Side-chain swaps in a minibinder against a CENP-V/GFA domain protein

The starting design was an 86-residue, three-helix minibinder seated against a CENP-V/GFA domain-containing protein from Alphaproteobacteria.

Target: MNRKKRGGEVATYSGSCHCGAVNFEVNAELTKGVVCDCTICKRKGAVMVLIDKEQLTITSGTEQLSSYQFNTNIANHFFCRTCGIYTHHKRRRDDGFGVNTGCLDNFSVTDFDEVIKFKGSELSVVED

Starting design: GLRRMRRYVRALERMLAGVERGDPDAMLEGEYNADNIEDSIGQAQRRHERAVRTGSASPESARLMARALVRAERLFDLIEEAVARQ

Folding the sequences together gives this model.
Amino acid sequence: MNRKKRGGEVATYSGSCHCGAVNFEVNAELTKGVVCDCTICKRKGAVMVLIDKEQLTITSGTEQLSSYQFNTNIANHFFCRTCGIYTHHKRRRDDGFGVNTGCLDNFSVTDFDEVIKFKGSELSVVED
Amino acid sequence: GLRRMRRYVRALERMLAGVERGDPDAMLEGEYNADNIEDSIGQAQRRHERAVRTGSASPESARLMARALVRAERLFDLIEEAVARQ
């Protein structure tokens, strides 16, 4: 028996960048959001959700995405090349995604059961 | 430096303990930060290798850093394994 739910059910959410060039769908149960204070997360200022690789489908505008990597080029970060909106990142270890929930239609941060704050800055072993 | 690396190892130990207990927040953190952890260990390895190559680290300091890096990699593998078991 599944644990008691306190938020949404598995649903399909549509999403986009601001200008509409990049469109996608997320098929997931969105109950916990994440904010993190590591250097890239601090700058993008997004409440993120983690999903599996099968749960994100880019429905249009794949060619309108730009990618960004840094340092040892592990995660791959994506944003719309036209409007600059950060949409998602791809994790190397499991090929899953982090998705910027600000891009989702019909979803508000207040729909989360919980938004968890991580101290990603404490997980940097090198200086600045 | 070695002090920052030791602090980092303790942070990974705390994360592993939470994941091993099945703490959902620790598990989500391990999943969310896996790439960041891998990146940080990789950067520290590169800096260590440079310090050894250029002779800027004493033999003792280099040995202690190497041990800490091996420990950090093992902790990361254990965190990943524990997260995957859920």

Helix 2 supplied most of the interface, setting Tyr32 against a hydrophobic patch around target Leu50 and Phe118, and acidic side chains against the target loops bearing Asn71 and Arg92. Helix 1 lay along target Leu123 to Glu127, and helix 3 reached target Arg93. All structures and outcomes came from computation, with nothing measured experimentally. Each variant carried swaps in the binder and was compared with the working design, the best so far, which it replaced only if it ranked higher.

1. In Ala11→Leu + Ser40→Lys, the alanine had grazed target Glu122 and Leu123, and the serine had hydrogen-bonded to the Leu123 backbone. The variant was predicted to bind far worse. It could not be placed reliably on the target; the longer side chains may have crowded a close-fitting region.

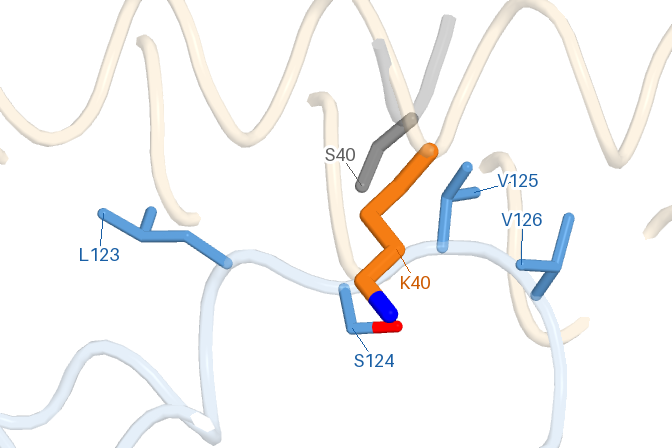
Ser40→Lys overlaid on the earlier pose near target Leu123 to Val126, with the old side chain gray, the new orange and the target blue. In every panel, a dashed line is a polar contact in that particular model; the discussion ignores those that don't recur across predictions.

2. Asp25→Asn + Glu31→Leu replaced two acids. Asp25 had paired with target Lys32 but lay near Glu114; Glu31 had paired with target Arg91 but lay near Asp52 and Asp94. The variant ranked higher and became the working design. Asn25 hydrogen-bonded to both Lys32 and Glu114, while Leu31 rested against target Leu50 and Arg91. Relief of charge repulsion plausibly outweighed the lost salt bridges.

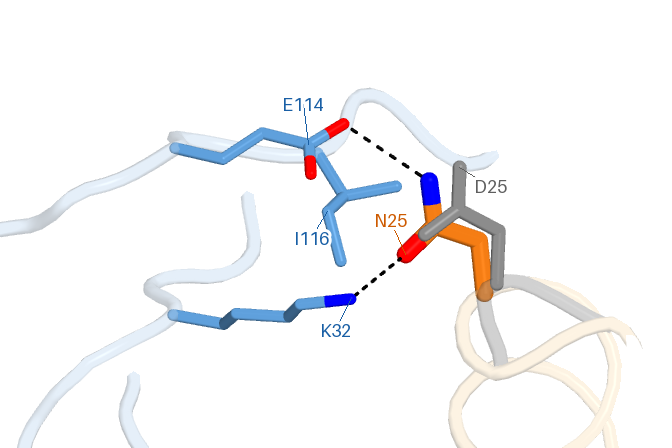
Asp25→Asn beside target Lys32, Glu114 and Ile116.

3. Arg14→Lys + Gln43→Arg altered a salt bridge to target Glu122 and a contact with target Asn71. Predicted binding was essentially unchanged. Lys14 had no persistent partner, while Arg43 touched both Asn71 and target Val126. Either the changes offset each other or neither mattered much.

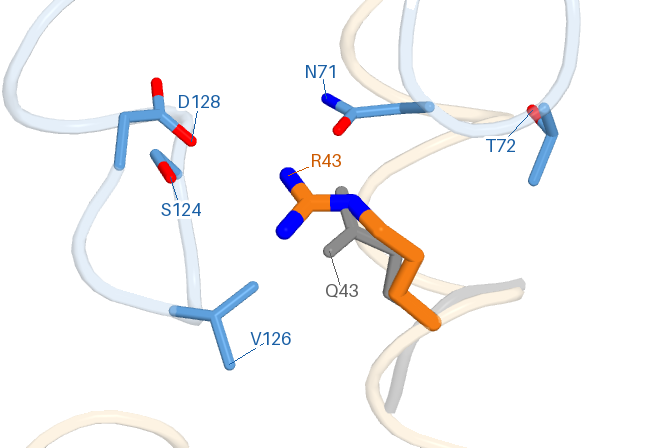
Gln43→Arg near target Asn71, Thr72 and Val126.

4. Leu28→Ala + Glu80→Gly trimmed a leucine lying against target Lys32, Leu50 and Phe118, and an acid paired with target Arg93. The pair was expected to reduce affinity. Both small residues scarcely reached the target, and binder Leu31 lost touch with Leu50. Reduced hydrophobic burial, the missing salt bridge or both could have been responsible.

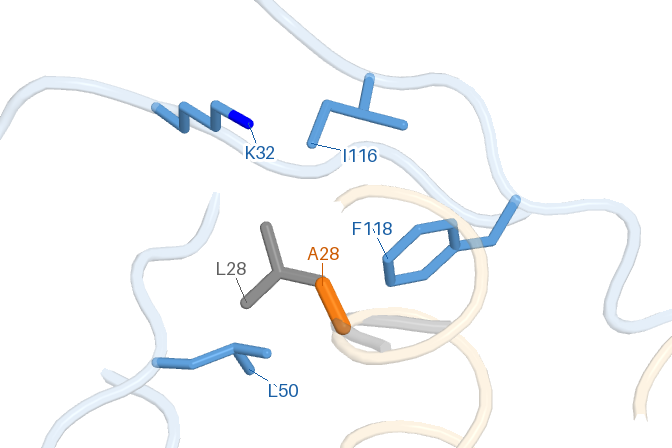
Leu28→Ala facing target Lys32, Leu50 and Phe118.

5. In Tyr8→Phe + Gly30→Phe, the tyrosine had covered target Leu123 to Val125 and hydrogen-bonded to the Leu123 backbone; the glycine had no lasting contact. These swaps were predicted to boost binding and were carried forward. Phe8 kept the packing without the hydrogen bond, and Phe30 stayed clear of the target. Shedding a partly buried hydroxyl may have helped, as may replacing a flexible glycine within a helix.

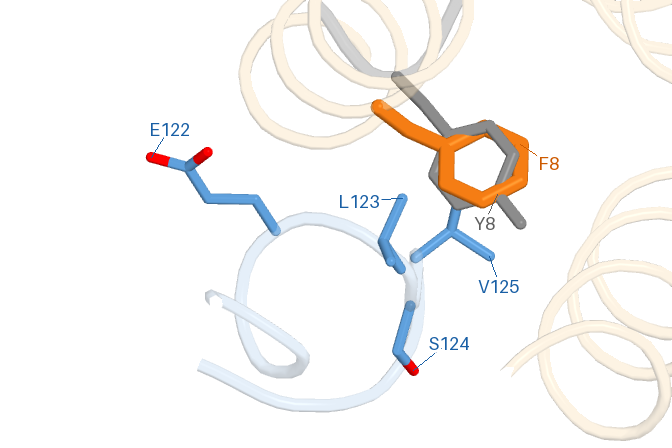
Tyr8→Phe against target Leu123, Ser124 and Val125.

6. Glu29→Pro + Tyr32→Glu changed a residue touching target Phe118 and Leu123, and the ring contacting target Val34, Cys36, Cys41, Leu50, His89 and Phe118. The variant ranked far lower. Glu32 hydrogen-bonded to His89 but lost the valine and cysteines, and Pro29 kept only Phe118. Burying a charge in this nonpolar patch was probably costly, and proline may have distorted helix 2.

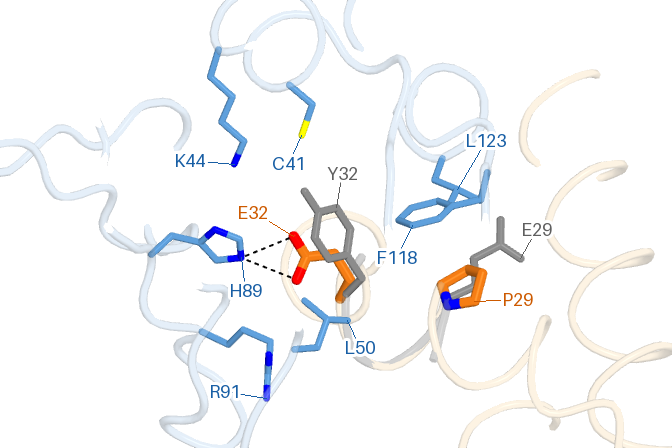
Tyr32→Glu and Glu29→Pro near target Leu50, His89 and Phe118.

7. Glu13→Asp + Asn33→Gln shortened a side chain with no regular target partner and lengthened one touching target Leu123. Expected to enhance affinity, this variant became the working design. Asp13 remained out of contact and Gln33 still met Leu123, so the local contacts did not explain the gain. Elsewhere, binder Arg4 acquired a hydrogen bond to the backbone of target Val126.

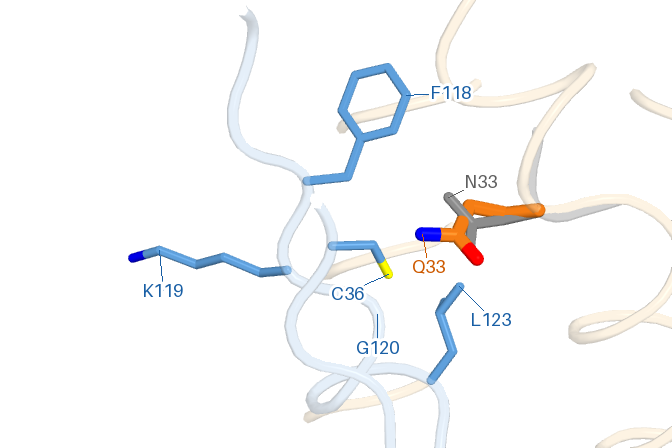
Asn33→Gln near target Phe118, Gly120 and Leu123.

8. Tyr32→Met + Glu38→Pro replaced the ring in the hydrophobic patch and an acid that touched target Ile74 and paired with Arg92 and Arg93. Binding was predicted to diminish. Met32 no longer reached target Cys41, Met48 or His89, and Pro38 formed no salt bridges. Methionine apparently filled the patch less completely, although the proline could also account for the decline.

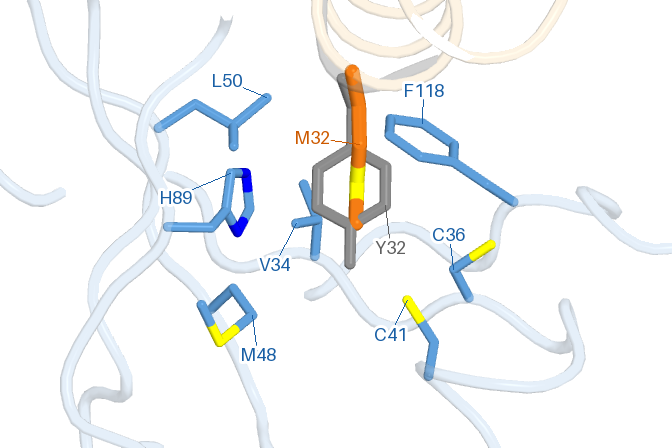
Tyr32→Met among target Val34, Cys36, Leu50 and Phe118.

9. Arg4→Lys + Tyr32→Phe again changed the ring, along with an arginine that lay along target Val125 and Val126 and paired with Asp128. The ranking hardly moved. Lys4 lost the salt bridge but kept the Val126 backbone bond, and Phe32 retained every partner except target His89. The ring therefore seemed to matter more than its hydroxyl.

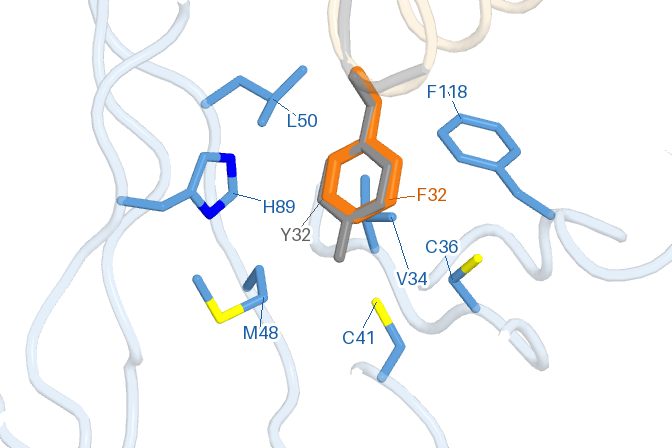
Tyr32→Phe among target Val34, Cys41, Met48, Leu50 and His89.

10. Phe8→Val + Gln33→Ser shrank two residues contacting target Leu123, the first also covering Val125. This variant was predicted to bind worse. Val8 touched Leu123 and target Ser124 but missed Val125, and Ser33 only brushed Leu123. Thinner coverage of these hydrophobic side chains was a likely cause.

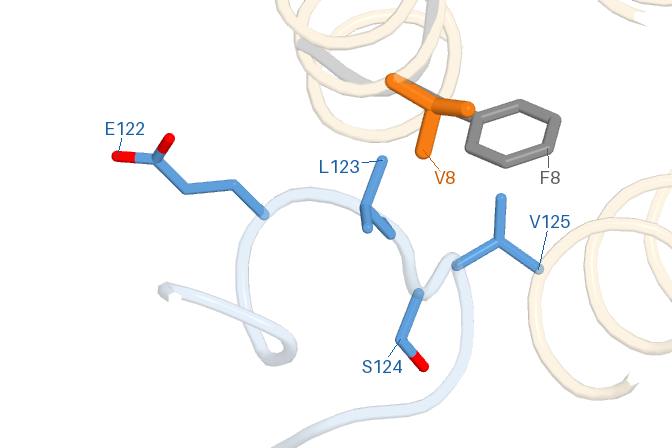
Phe8→Val beside target Leu123, Ser124 and Val125.

11. Ala11→Asp + Leu31→Glu placed acids where alanine had skimmed target Glu122 and Leu123, and leucine had lightly touched target Leu50, Arg91 and Asp94. A large reduction in affinity was expected. Asp11 sat close to Glu122, while Glu31 regained its Arg91 salt bridge along with its acidic neighbours, target Asp52 and Asp94. Binder Arg4 also lost its hold on target Val126 and Asp128. Repulsion at both swapped sites offered a plausible explanation.

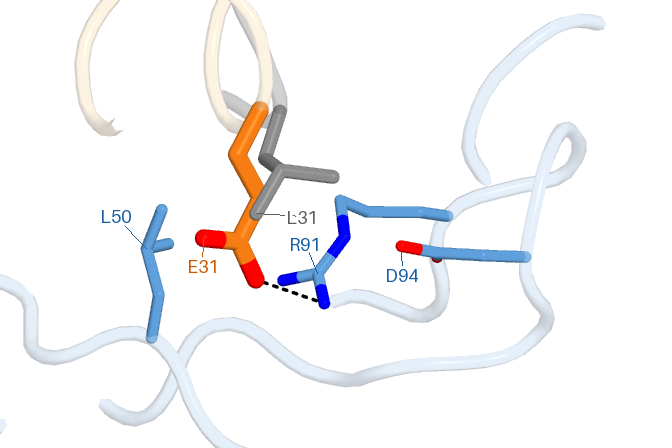
Leu31→Glu near target Leu50, Arg91 and Asp94.

12. Arg4→Lys + Arg7→Gly removed the arginine paired with target Asp128 and another that touched target Glu122 and hydrogen-bonded to the Ser121 backbone. The variant ranked about level with the working design. Lys4 lay along target Ser124 to Glu127, whereas Gly7 made almost no contact. The polar bonds of these arginines appeared dispensable, perhaps because water competes for them.

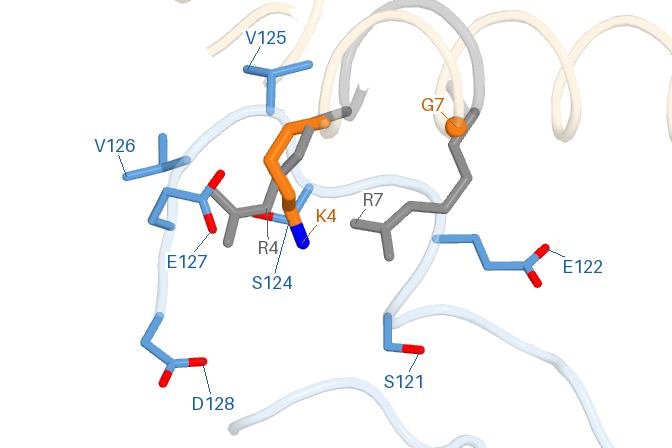
Arg4→Lys and Arg7→Gly along target Ser121 to Asp128.

13. In Asp39→Phe + Ala44→Leu, the aspartate had hydrogen-bonded to target Asn71 and Thr72, and the alanine had just reached target Val125. The swaps were predicted to diminish binding. Leu44 settled against Val125, but Phe39 merely touched Asn71. The added nonpolar contact apparently could not replace hydrogen bonds to this polar loop.

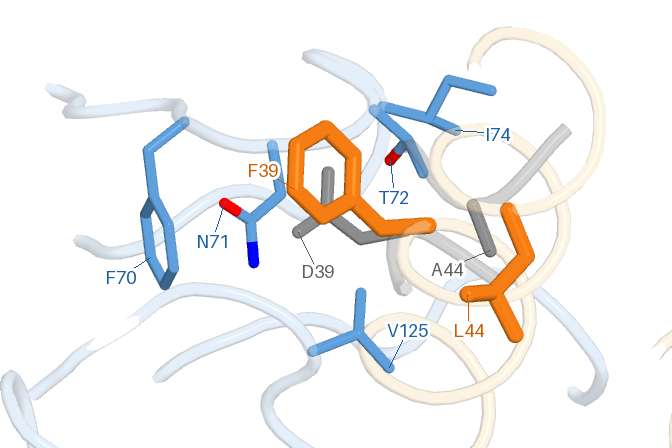
Asp39→Phe and Ala44→Leu near target Asn71, Thr72 and Val125.

14. Met5→Thr + Glu29→Ser shortened the side chains contacting target Val125 and Phe118, respectively. The result ranked lower. Ser29 still met Phe118, but Thr5 lost contact with the target. That loss may have been responsible, and both new residues are also poorer helix formers.

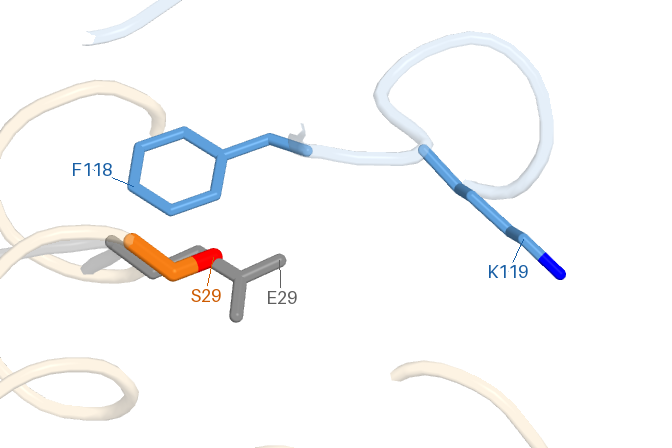
Glu29→Ser beside target Phe118 and Lys119.

15. Phe8→Leu + Glu29→Met exchanged the ring over target Leu123 and Val125 and the acid beside target Phe118. Worse binding was predicted. Both replacements kept those partners, leaving the cause unclear, although binder Met5 and Ser40 lost Val125 and binder Leu28 lost Phe118.

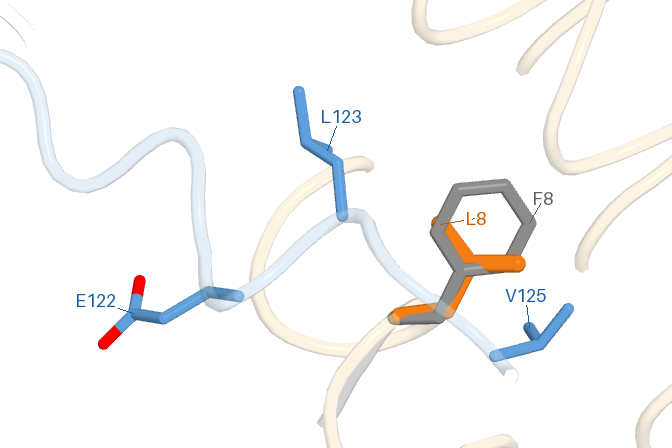
Phe8→Leu against target Leu123 and Val125.

16. Phe8→Trp + Ser40→Met enlarged the same ring and the serine that bonded to the backbone of target Leu123 and touched Val125. The combination was expected to reduce affinity. Trp8 gained a hydrogen bond to that backbone, while Met40 lost one and lay against target Ser124 and Val125. As with Lys40, the space may have suited a small polar residue better.

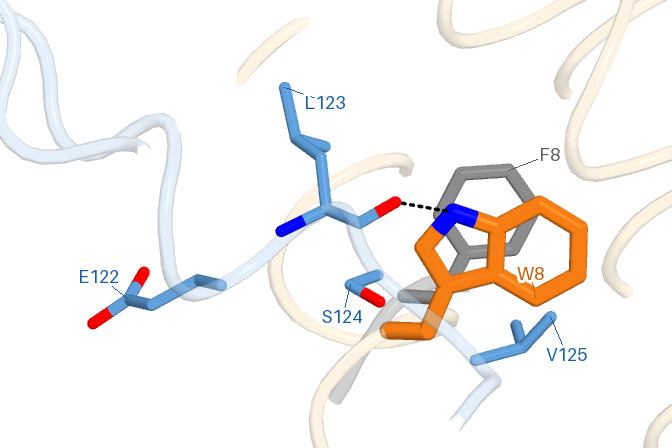
Phe8→Trp beside target Glu122 to Val125.

17. Glu29→Gly + Asp35→His replaced the contact with target Phe118 and an aspartate nestled among target Ile74, Ala75, Arg91 and Arg92, bonded to the Arg92 backbone. The variant ranked lower. Gly29 hardly met Phe118, and His35 kept only Ile74 and Ala75. An acid probably suited this basic surroundings better, while glycine may have loosened the helix.

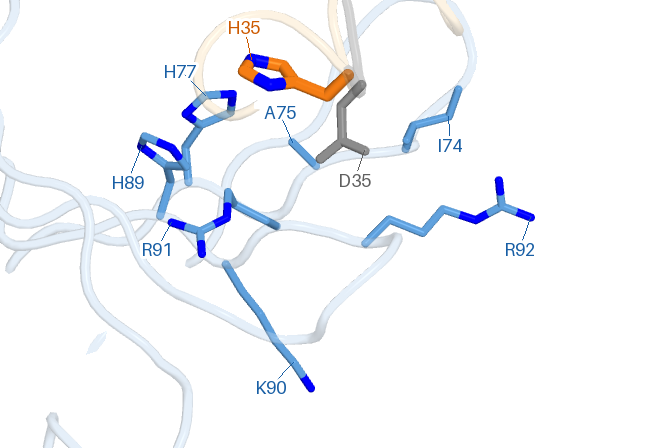
Asp35→His near target Ile74, Ala75, Arg91 and Arg92.

18. Ala11→Phe + Glu38→Leu changed the alanine at the edge of target Glu122 and Leu123 and the acid paired with target Arg92 and Arg93. It was predicted to bind worse. Phe11 made fuller contact with Glu122 and Leu123, but Leu38 disengaged from the target. Lost salt bridges were a likely cause, though crowding at position 11 remained possible.

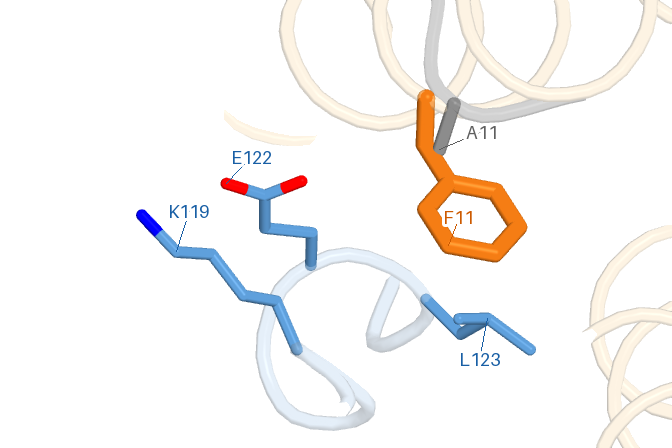
Ala11→Phe near target Lys119, Glu122 and Leu123.

The best design overall was variant 7, carrying Tyr8→Phe + Glu13→Asp + Asp25→Asn + Gly30→Phe + Glu31→Leu + Asn33→Gln. It ranked far higher than the starting design, and its interface was predicted with confidence.

Final design: GLRRMRRFVRALDRMLAGVERGDPNAMLEFLYQADNIEDSIGQAQRRHERAVRTGSASPESARLMARALVRAERLFDLIEEAVARQ

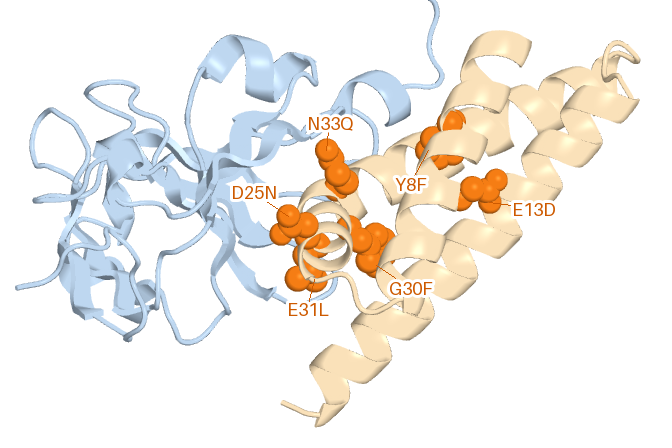
The final complex, with the target pale blue, the binder pale orange and side chains differing from the start as orange spheres.

Because swaps came in pairs, individual preferences remained inferences. The predictions favored an aromatic ring at binder position 32, flanked by Leu28, for the patch around target Leu50 and Phe118. Along target Leu123 to Val125, they favored Phe8, Met5 and Gln33, with small residues at 11 and 40. Acids at binder positions 35, 38 and 80 suited target Arg91 to Arg93, and Asp39 supplied hydrogen bonds to target Asn71 and Thr72. Where the target mixed positive and negative charges, neutral Asn25 and Leu31 were preferred, while binder positions 4, 7, 14 and 43 appeared tolerant. The predictions argued against acids at 11, 31 or 32, bulk at 11 or 40, proline within helix 2, and trading established polar contacts with the target loops for hydrophobic side chains.